Replacements at the binding face of a nanobody against a c-type cytochrome

The target is a C-type cytochrome from Azoarcus taiwanensis, and the binder is a nanobody.

Target sequence: MIAVGLSLPAAQAAEWLPTVFTFGASSAVAADIAKGEELAPRCVACHGAGGNSTIPKYPRLCGQHEEYLLKSMLAFRDGQRDDPEMAPQVMIYEDEDLAGLAAYFAAQKCE
Starting nanobody, the first template: QVQLVESGGGLVQPGGSLRLSCAASGSNLEAYPSGWYRQAPGKQRELVAHIYSSGRTRYADSVKGRFTISRDNAKNTVYLQMNSLKPEDTAVYYCNEAREVYSGDGGGYPRFEFSWGQGTQVTVSS

Predicted complex (target, then binder):
Amino acid sequence: MIAVGLSLPAAQAAEWLPTVFTFGASSAVAADIAKGEELAPRCVACHGAGGNSTIPKYPRLCGQHEEYLLKSMLAFRDGQRDDPEMAPQVMIYEDEDLAGLAAYFAAQKCE
Amino acid sequence: QVQLVESGGGLVQPGGSLRLSCAASGSNLEAYPSGWYRQAPGKQRELVAHIYSSGRTRYADSVKGRFTISRDNAKNTVYLQMNSLKPEDTAVYYCNEAREVYSGDGGGYPRFEFSWGQGTQVTVSS
């Protein structure tokens, strides 16, 4: 630990740089959870903040498995799962949007 | 308000082609996804194809490679070109749009609802 902190910020990240060759590769496969967070407010009226629904007919989404959330939303959008309330909500979204939403709700804590 | 009017249906022999049109008024089809569904007698309505505002398209597996959805933004019209038609394609074909609506219980956020056309009959029979 030498380099005198040229300073950083325990929090910063500077870089035990050596490991930087993970740039670019791993981030490309992650769903865009920040995009999911941006889109999530449209879901709140039915599913509650963070997917913590208190309305019995609307399932909680918080902490649900990401793959299941994505599969379910794709099924509603693509007509494999018929629901006149849910289908139009997801039809407006492309695959990347739904992947981000699935990642976002899977990461939420049920309260 | 929003009206969607389908046309172009009819009777055709197996292997034939039809082109359906859906002209919209009261909304801009470029702004929201739209598509085609069908309902055969005694069956539930099912998705055939839809087109996003971006122009990307998706198809039901049963029609991939035979049907093509497209949009003419200048005419505010969505089309379904149906080729290599089969008897199992016989149905009433509906166009729709997923449109933003506001409700007093949505907390200020809009929800989306489908607006539907009246339907046009397609019959594939020898």
């Amino acid at each position: 630990m030498i380099a005198v902190g040229l300073s950083l910020p325990a929090a910063q990240a500077a870089e035990w740089l050596p490991t930087v060759f993970t740039f670019g590769a791993s981030s490309a496969v992650a769903a865009d959870i920040a995009k999911g967070e941006e889109l999530a407010p449209r879901c709140v009226a039915c599913h509650g903040a963070g997917g913590n629904s208190t309305i019995p007919k609307y399932p909680r989404l918080c902490g649900q498995h990401e793959e299941y959330l994505l599969k379910s939303m794709l099924a509603f959008r693509d007509g494999q799962r018929d629901d006149p309330e849910m289908a139009p909500q997801v039809m407006i979204y492309e695959d990347e949007d739904l992947a981000g939403l699935a990642a976002y709700f899977a990461a939420q804590k049920c309260e | 308000q929003v009206q969607l009017v389908e046309s172009g249906g009819g009777l055709v022999q197996p292997g034939g082609s039809l082109r359906l049109s859906c002209a919209a008024s009261g909304s801009n089809l470029e702004a929201y996804p739209s598509g085609w569904y069908r309902q055969a007698p005694g069956k539930q309505r099912e998705l055939v194809a839809h087109i996003y505002s971006s122009g990307r398209t998706r198809y039901a597996d049963s029609v991939k490679g035979r049907f093509t959805i497209s949009r003419d933004n200048a005419k505010n019209t969505v089309y379904l070109q149906m080729n290599s038609l089969k008897p199992e394609d016989t149905a009433v074909y509906y166009c729709n749009e997923a449109r933003e609506v506001y409700s007093g219980d949505g907390g200020g956020y809009p929800r989306f609802e489908f607006s539907w056309g009246q339907g046009t009959q397609v019959t594939v029979s020898s």

The effects on binding described here, like the structures, come from computation and not from experiment. Residues are numbered sequentially along each chain, not by an antibody scheme.

1. The first mutant carries two CDR3 replacements, Phe112 to Leu and Phe114 to Lys. In the template, Phe112 packs on the target's Arg42, Pro88 and Ile92, and its backbone hydrogen-bonds to Gln89; Phe114 packs on Ala87, Pro88 and Met91. With Leu112 and Lys114, this binder is predicted to grip the target worse, and the template stands. The model does not place the mutant reliably, so its new contacts cannot be read. Lys114 would bring a charge to a largely nonpolar surface, which may contribute, but the pair is not separated here.

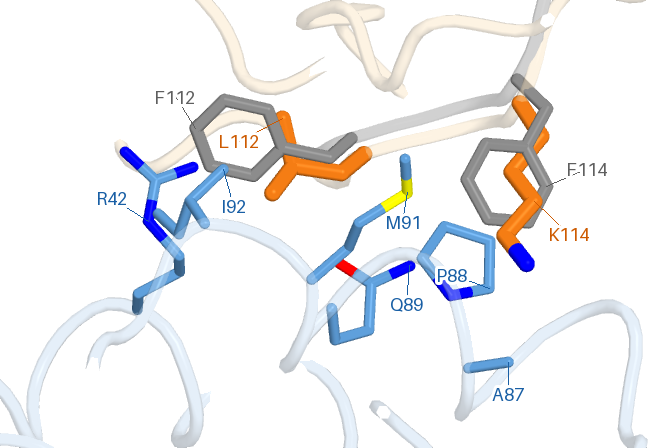
Phe112 to Leu and Phe114 to Lys, with the old side chains in gray, the new ones in orange and target residues, including Pro88, Met91 and Ile92, in blue. These views use one predicted model apiece and draw its polar contacts as dashes; the text follows the consensus of the predictions, so the two can differ.

2. The second mutant combines His50 to Thr in CDR2 with Tyr109 to Trp and Phe114 to Asp in CDR3. His50 packs on the target's Arg77 and Met91, Tyr109 on Pro41, and Phe114 on Ala87, Pro88 and Met91. The Thr50, Trp109 and Asp114 variant is predicted to show far poorer binding, and the template is kept. No dependable placement results, so the share of each replacement stays open. An acid at position 114, facing nonpolar residues, is one plausible cause.

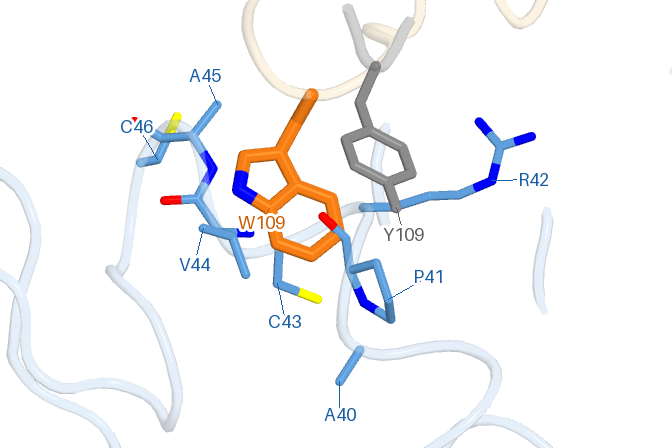
Tyr109 to Trp, with the variant laid onto the earlier design's pose, near target residues Pro41, Arg42 and Ala45.

3. The third mutant has a single replacement, Phe114 to Asp. The template's phenyl ring lies against the target's Ala87, Pro88 and Met91. Summary line: Phe114 to Asp and binding to the target. Predicted direction: steeply downward. The template is unchanged. The predicted loss belongs to this replacement alone, although the modelled pose is too uncertain to show what Asp114 touches. The likely reason is that a charged carboxylate is a poor substitute for an aromatic ring on a nonpolar surface.

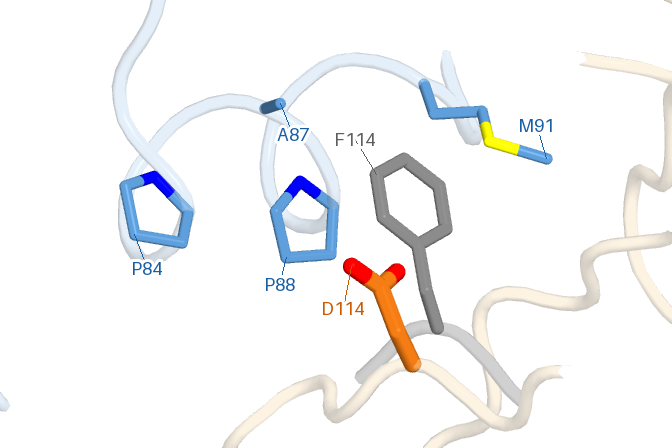
Phe114 to Asp, with target residues Pro84, Ala87, Pro88 and Met91.

4. The fourth mutant replaces Tyr52 of CDR2 with Phe, which removes one hydroxyl group. Tyr52 hydrogen-bonds to the target's Arg77 and packs on Tyr93 and Glu94. In the Phe52 variant, recognition of the target is predicted to be better, and this mutant becomes the template. Phe52 packs on Arg77, Ile92, Tyr93 and Glu94, while the binder's Ala98 gains contact with Met91. The less polar ring probably suits packing beside Ile92, enough to offset the lost hydrogen bond.

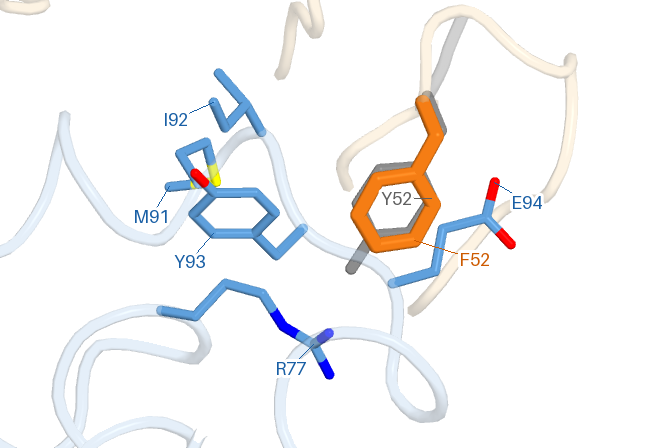
Tyr52 to Phe, with target residues Arg77, Met91, Ile92, Tyr93 and Glu94.

5. The fifth mutant, built on the Phe52 template, replaces Glu113 of CDR3 with Tyr. Glu113 makes only slight contact with the target's Pro88. With Tyr113, this binder is predicted to grip the target about the same, so the replacement is not carried forward. Tyr113 also meets Pro88 only lightly. A side chain at the margin of the interface probably has little to lose or gain.

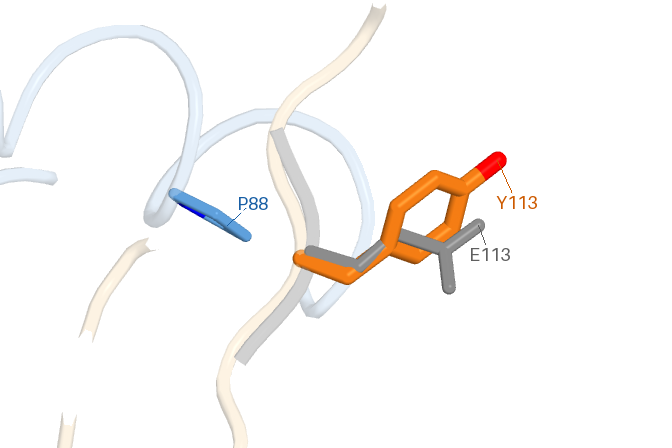
Glu113 to Tyr, with target residue Pro88.

6. The sixth mutant brings together Pro33 to Glu in CDR1, Phe52 to Lys in CDR2 and Tyr109 to Phe in CDR3. Pro33 packs on the target's Met91 and Ile92; Phe52 on Arg77, Ile92, Tyr93 and Glu94; Tyr109 on Pro41 and Arg42. The Glu33, Lys52 and Phe109 variant is predicted to show far poorer binding, and the template stays. Its contacts cannot be read with confidence. Two new charges near Met91 and Ile92 may be costly, but the three replacements are not resolved.

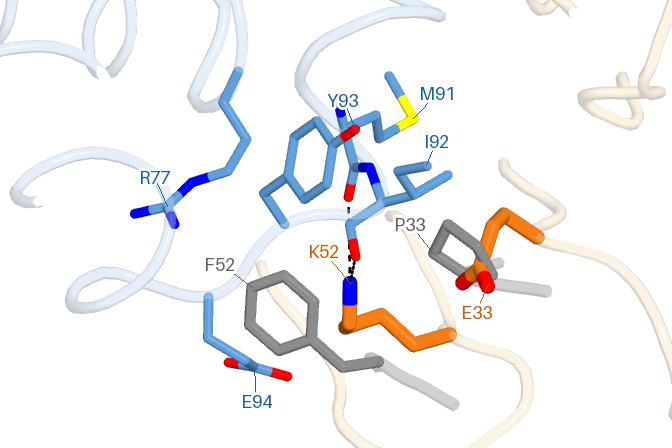
Pro33 to Glu and Phe52 to Lys, with target residues Arg77, Met91, Ile92, Tyr93 and Glu94.

7. The seventh mutant replaces Phe114 with Lys alone. As before, Phe114 packs on the target's Ala87, Pro88 and Met91. Summary line: Phe114 to Lys and binding to the target. Predicted direction: downward. The template is retained. Lys114 still packs on Pro88 and Met91 but no longer on Ala87. Its charge is probably less at ease than a phenyl ring against these nonpolar residues.

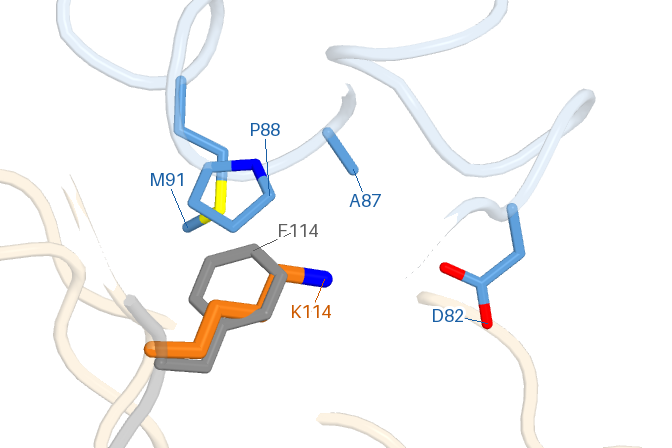
Phe114 to Lys, with target residues Asp82, Ala87, Pro88 and Met91.

8. The eighth mutant changes two CDR3 residues, Pro110 to Ile and Phe112 to Trp. Pro110 only brushes the target's Arg42; Phe112 packs on Arg42, Pro88, Gln89 and Ile92, with a backbone hydrogen bond to Gln89. In the Ile110 and Trp112 variant, recognition of the target is predicted to be far poorer, and the template remains. Ile110 has no steady contact. Trp112 keeps the backbone bond and all its packing except that on Arg42. Elsewhere Tyr37 gains Met91, while Pro33 and Ala98 lose it. The bulkier indole may disturb the neighboring packing, though Ile110 could also contribute.

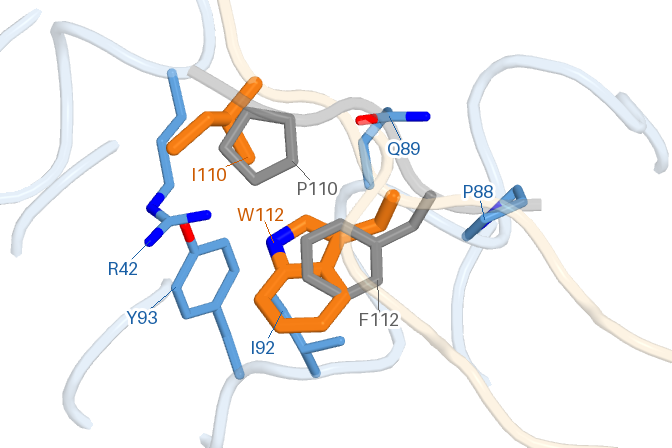
Pro110 to Ile and Phe112 to Trp, with target residues Arg42, Pro88, Gln89, Ile92 and Tyr93.

9. The ninth mutant combines Pro33 to Val in CDR1 with Glu113 to Tyr and Phe114 to Ala in CDR3. Pro33 packs on the target's Met91 and Ile92, Glu113 grazes Pro88, and Phe114 covers Ala87, Pro88 and Met91. With Val33, Tyr113 and Ala114, this binder is predicted to grip the target better, and it becomes the template. The pose shifts. Val33 keeps Met91, Ala114 keeps Pro88, and Tyr113 remains marginal. Phe52 keeps Ile92 but loses Arg77, Tyr93 and Glu94. In exchange, Tyr32 packs on Ile92, and Tyr37 packs on Asp78 and hydrogen-bonds to the backbone of Arg77. The smaller Ala114 may make room for this shift, but the gain belongs to the set.

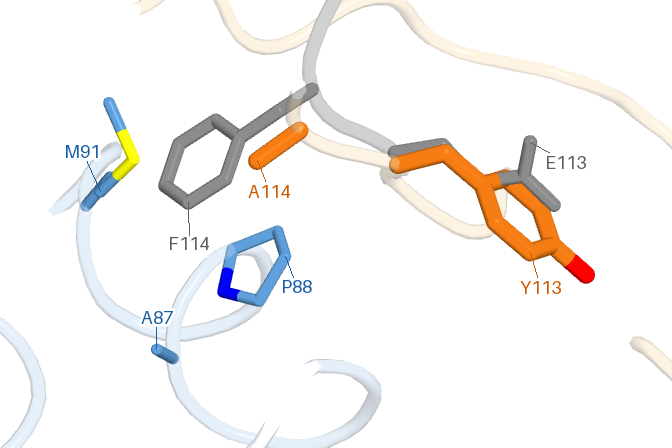
Glu113 to Tyr and Phe114 to Ala, with target residues Ala87, Pro88 and Met91.

10. The tenth mutant joins Arg56 to Lys in CDR2 with Tyr109 to Asp and Ala114 to Val in CDR3. Arg56 packs on and forms a salt bridge with the target's Glu94; Tyr109 packs on Pro41 and Arg42, and Ala114 on Pro88. The Lys56, Asp109 and Val114 variant is predicted to show far poorer binding, so the template holds. Lys56 preserves both interactions and Val114 still meets Pro88, but Asp109 reaches only Arg42. Tyr37 loses its packing on Asp78 and Gly79, and Arg45 its hydrogen bond to the backbone of Gly79. The missing aromatic contact with Pro41 may matter, but no single cause is isolated.

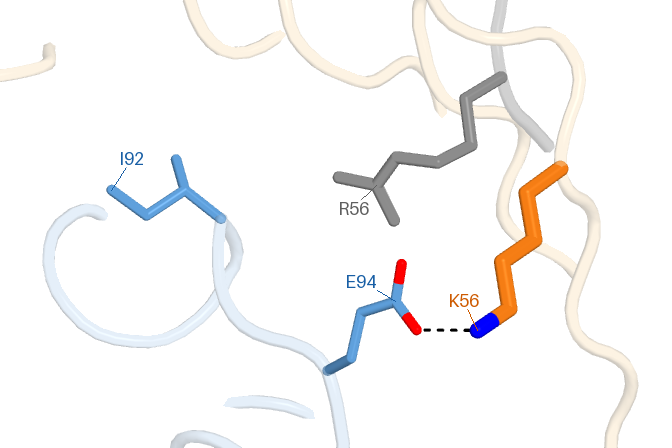
Arg56 to Lys, with target residues Ile92 and Glu94.

11. The eleventh mutant replaces Arg111 of CDR3 with Leu. Arg111 hydrogen-bonds to the target's Tyr58. Summary line: Arg111 to Leu and binding to the target. Predicted direction: none. The template is unchanged. Leu111 makes only faint contact with Gln89, which suggests that the hydrogen bond to Tyr58 contributes little in this pose.

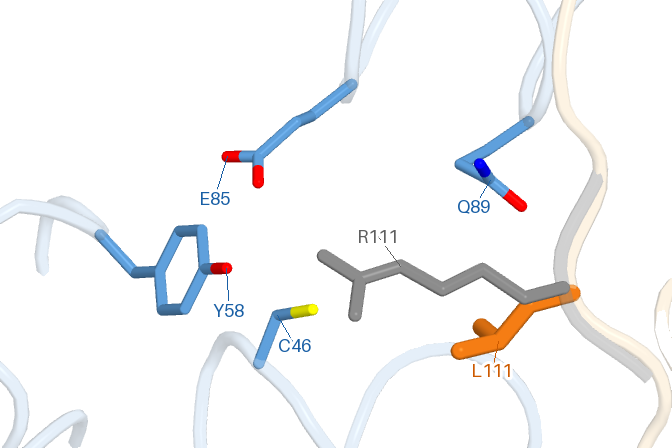
Arg111 to Leu, with target residues Cys46, Tyr58, Glu85 and Gln89.

12. The twelfth mutant returns Phe52 to Tyr and adds two CDR3 replacements, Ala98 to Lys and Ala114 to Phe. In the template these residues pack on the target's Ile92, Met91 and Pro88 respectively. In the Tyr52, Lys98 and Phe114 variant, recognition of the target is predicted to be far poorer, and the template stays. The model offers no trustworthy placement. A charged Lys98 near Met91 may be unfavorable, but the three effects cannot be divided.

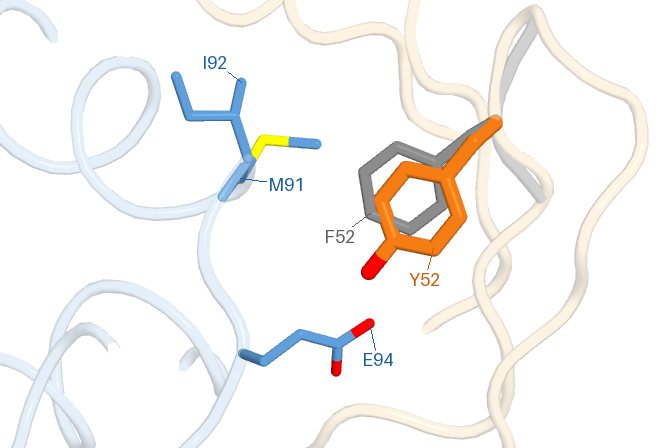
Phe52 to Tyr, with the variant laid onto the earlier design's pose, near target residues Met91, Ile92 and Glu94.

13. The thirteenth mutant combines Arg56 to Tyr in CDR2 with Asp105 to Ser and Phe112 to Ser in CDR3. Arg56 packs on and forms a salt bridge with the target's Glu94, and Asp105 lightly touches Ala45. Phe112 packs on Pro88 and Ile92, with its backbone bonded to Gln89. With Tyr56, Ser105 and Ser112, this binder is predicted to grip the target far worse, and the template is kept. Tyr56 packs on Glu94 without the salt bridge, Ser105 touches nothing steadily, and Ser112 keeps Pro88 and the backbone bond but loses Ile92. Glu100 gains a salt bridge with Arg42, yet Arg45 and Arg58 lose hydrogen bonds to the backbones of Gly79 and Tyr93. Lost charge pairing and lost aromatic packing are both plausible causes.

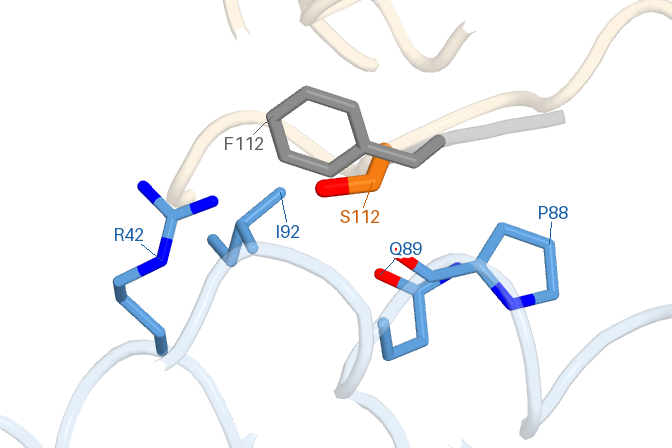
Phe112 to Ser, with target residues Arg42, Pro88, Gln89 and Ile92.

14. The fourteenth mutant carries Val33 to Ile in CDR1, Arg58 to Tyr in CDR2 and Ala114 to Pro in CDR3. Val33 packs on the target's Met91 and Ala114 on Pro88. Arg58 forms a salt bridge with Glu94, hydrogen-bonds to the backbones of Met91 and Tyr93, and packs on Arg77 despite the like charge. The Ile33, Tyr58 and Pro114 variant is predicted to show far poorer binding, and the template stands. Its pose is not reliable enough to interpret. Tyr58 cannot replace the salt bridge, a likely but unisolated contribution.

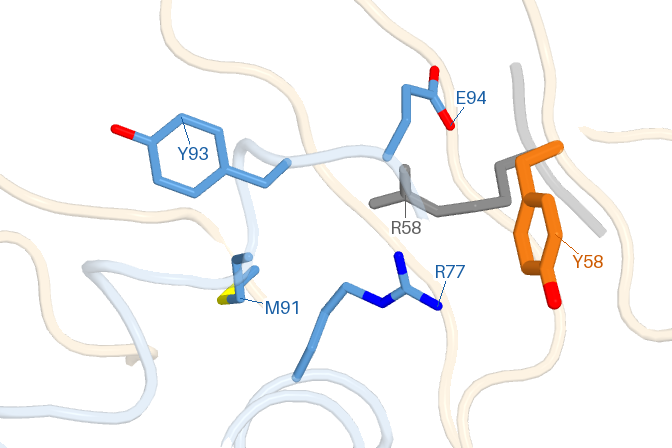
Arg58 to Tyr, with the variant laid onto the earlier design's pose, near target residues Arg77, Met91, Tyr93 and Glu94.

15. The fifteenth mutant replaces Asp105 of CDR3 with Ser alone. Asp105 barely reaches the target's Ala45. Summary line: Asp105 to Ser and binding to the target. Predicted direction: none. The template does not change. Ser105 has no steady contact with the target, and so slight an original contact probably left little to lose.

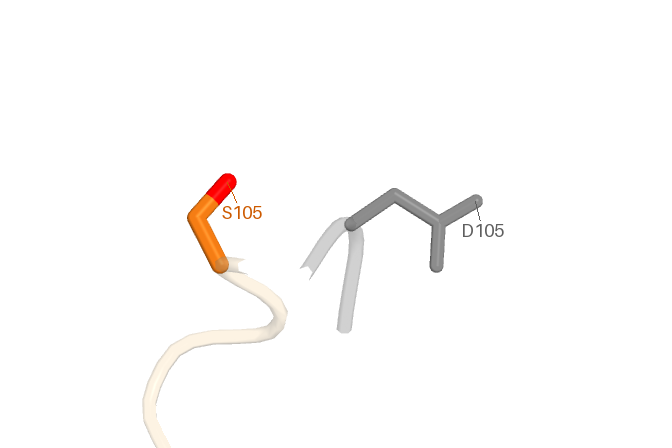
Asp105 to Ser, with the old binder laid onto the new pose and no target residue close enough to be drawn.

16. The sixteenth mutant places three aliphatic residues, His50 to Leu in CDR2 and Tyr109 to Ile and Ala114 to Ile in CDR3. His50 lightly touches the target's Arg77 and Met91, Tyr109 packs on Pro41 and Arg42, and Ala114 on Pro88. In the Leu50, Ile109 and Ile114 variant, recognition of the target is predicted to be essentially intact, with no gain to carry forward. Leu50 packs on Arg77 and Met91, Ile109 moves to Ala45, and Ile114 covers Ala87, Pro88 and Met91. Val33 and Phe52 also gain contacts, while Tyr37 loses Asp78 and Gly79, and Gln44 loses Gln80. The added nonpolar packing may roughly balance these losses.

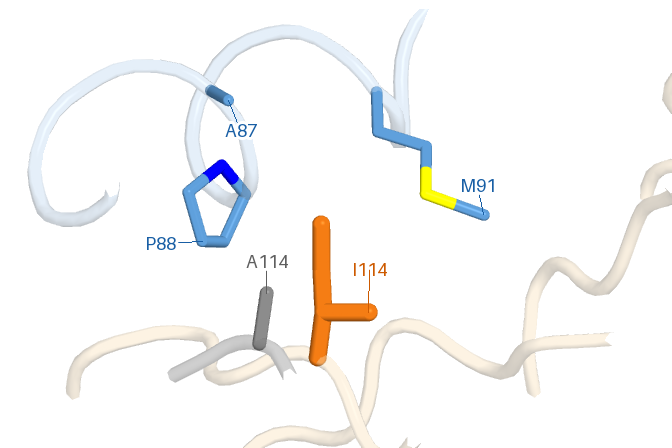
Ala114 to Ile, with target residues Ala87, Pro88 and Met91.

17. The seventeenth mutant replaces Asn28 of CDR1 with Ile and Ser103 of CDR3 with Asp. Neither original residue has a steady contact with the target. With Ile28 and Asp103, this binder is predicted to grip the target better, and it becomes the template. The new side chains do not steadily touch the target either, so the contacts do not explain the gain, nor can it be assigned to one replacement.

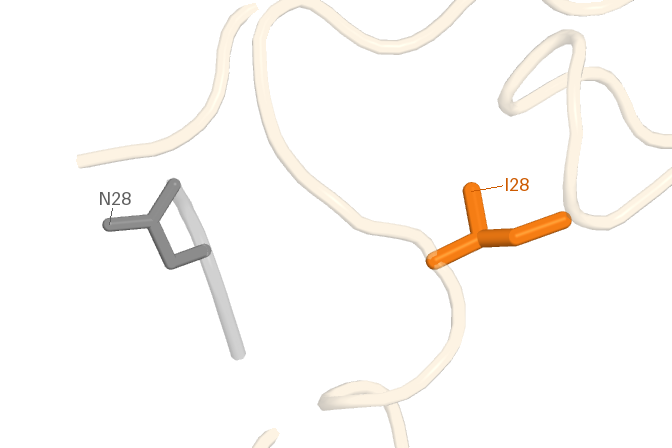
Asn28 to Ile, with the old binder laid onto the new pose and no target residue close enough to be drawn.

18. The eighteenth mutant combines Arg58 to His in CDR2 with Pro110 to Tyr and Phe112 to Ser in CDR3. Arg58 forms a salt bridge with the target's Glu94, hydrogen-bonds to the backbones of Met91 and Tyr93, and packs on Arg77. Pro110 has no steady contact; Phe112 packs on Pro88 and Ile92, with its backbone bonded to Gln89. The His58, Tyr110 and Ser112 variant is predicted to show far poorer binding, and the template is retained. The pose shifts: His58 hydrogen-bonds to Arg77, Tyr110 packs on Arg42, and Ser112 holds Pro88, Gln89 and Ile92. Tyr37 and Gln44 lose their packing on Asp78, Gly79 and Gln80. Loss of the Arg58 salt bridge is a reasonable partial explanation.

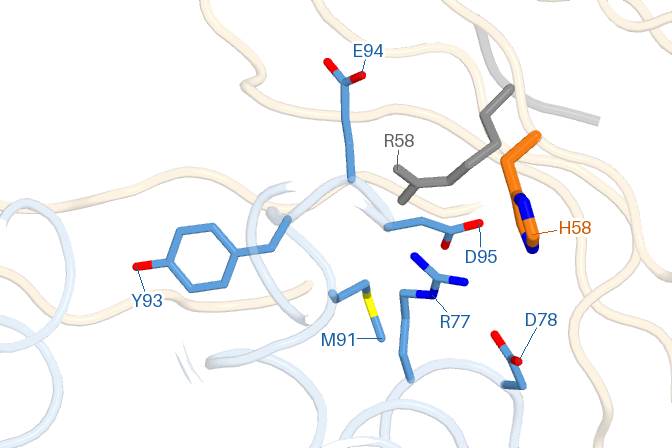
Arg58 to His, with target residues Arg77, Asp78, Met91, Tyr93, Glu94 and Asp95.

The best design overall is the seventeenth mutant. It differs from the starting nanobody by Ile28, Val33, Phe52, Asp103, Tyr113 and Ala114, and is predicted to bind far better.

Final sequence: QVQLVESGGGLVQPGGSLRLSCAASGSILEAYVSGWYRQAPGKQRELVAHIFSSGRTRYADSVKGRFTISRDNAKNTVYLQMNSLKPEDTAVYYCNEAREVYDGDGGGYPRFYASWGQGTQVTVSS

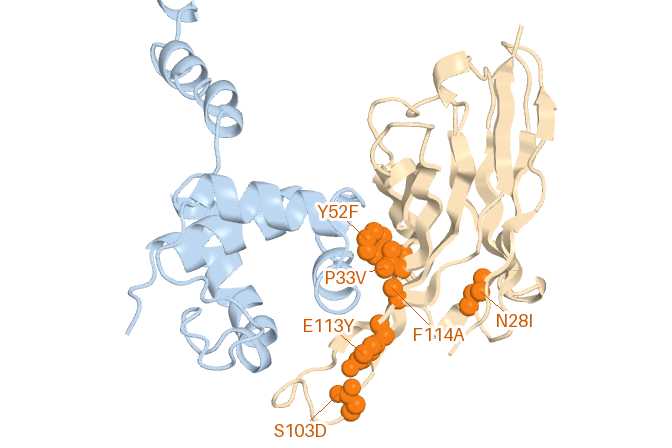
The whole final complex, with the target in pale blue, the binder in pale orange and the side chains that differ from the start as orange spheres.

The predictions favor a binder that lays nonpolar side chains over the target's Pro88, Met91 and Ile92 and surrounds them with well-paired charges. At position 52, Phe is favored over Tyr in the starting background, the clearest single gain. At position 114, Asp and Lys are each unfavorable alone in place of Phe; Ala belongs to an improved set and Ile to a neutral one, while Val, Phe and Pro appear only in failed combinations. Val33 also belongs to the improved set, whereas Glu33 and Ile33 occur in poor ones. Phe112 is best kept: Leu, Trp and Ser all accompany predicted losses, though never alone.

On the charged side, Arg56 and Arg58 both pair with the target's Glu94. Replacing either accompanies a large predicted loss, always with other changes present, and Lys56 shows that keeping the salt bridge does not by itself rescue a mutant. Tyr109 suits Pro41 and Arg42, although Ile109 is tolerated in one combination. Positions 105, 111 and 113 each accept the single replacement tried, with little predicted effect. The gain with Ile28 and Asp103 is a reminder that residues away from the interface can matter for reasons the contacts do not show. Above all, the predictions advise against placing new charges on the nonpolar patch, and against disturbing Phe112 or the arginines facing Glu94 without testing each change alone.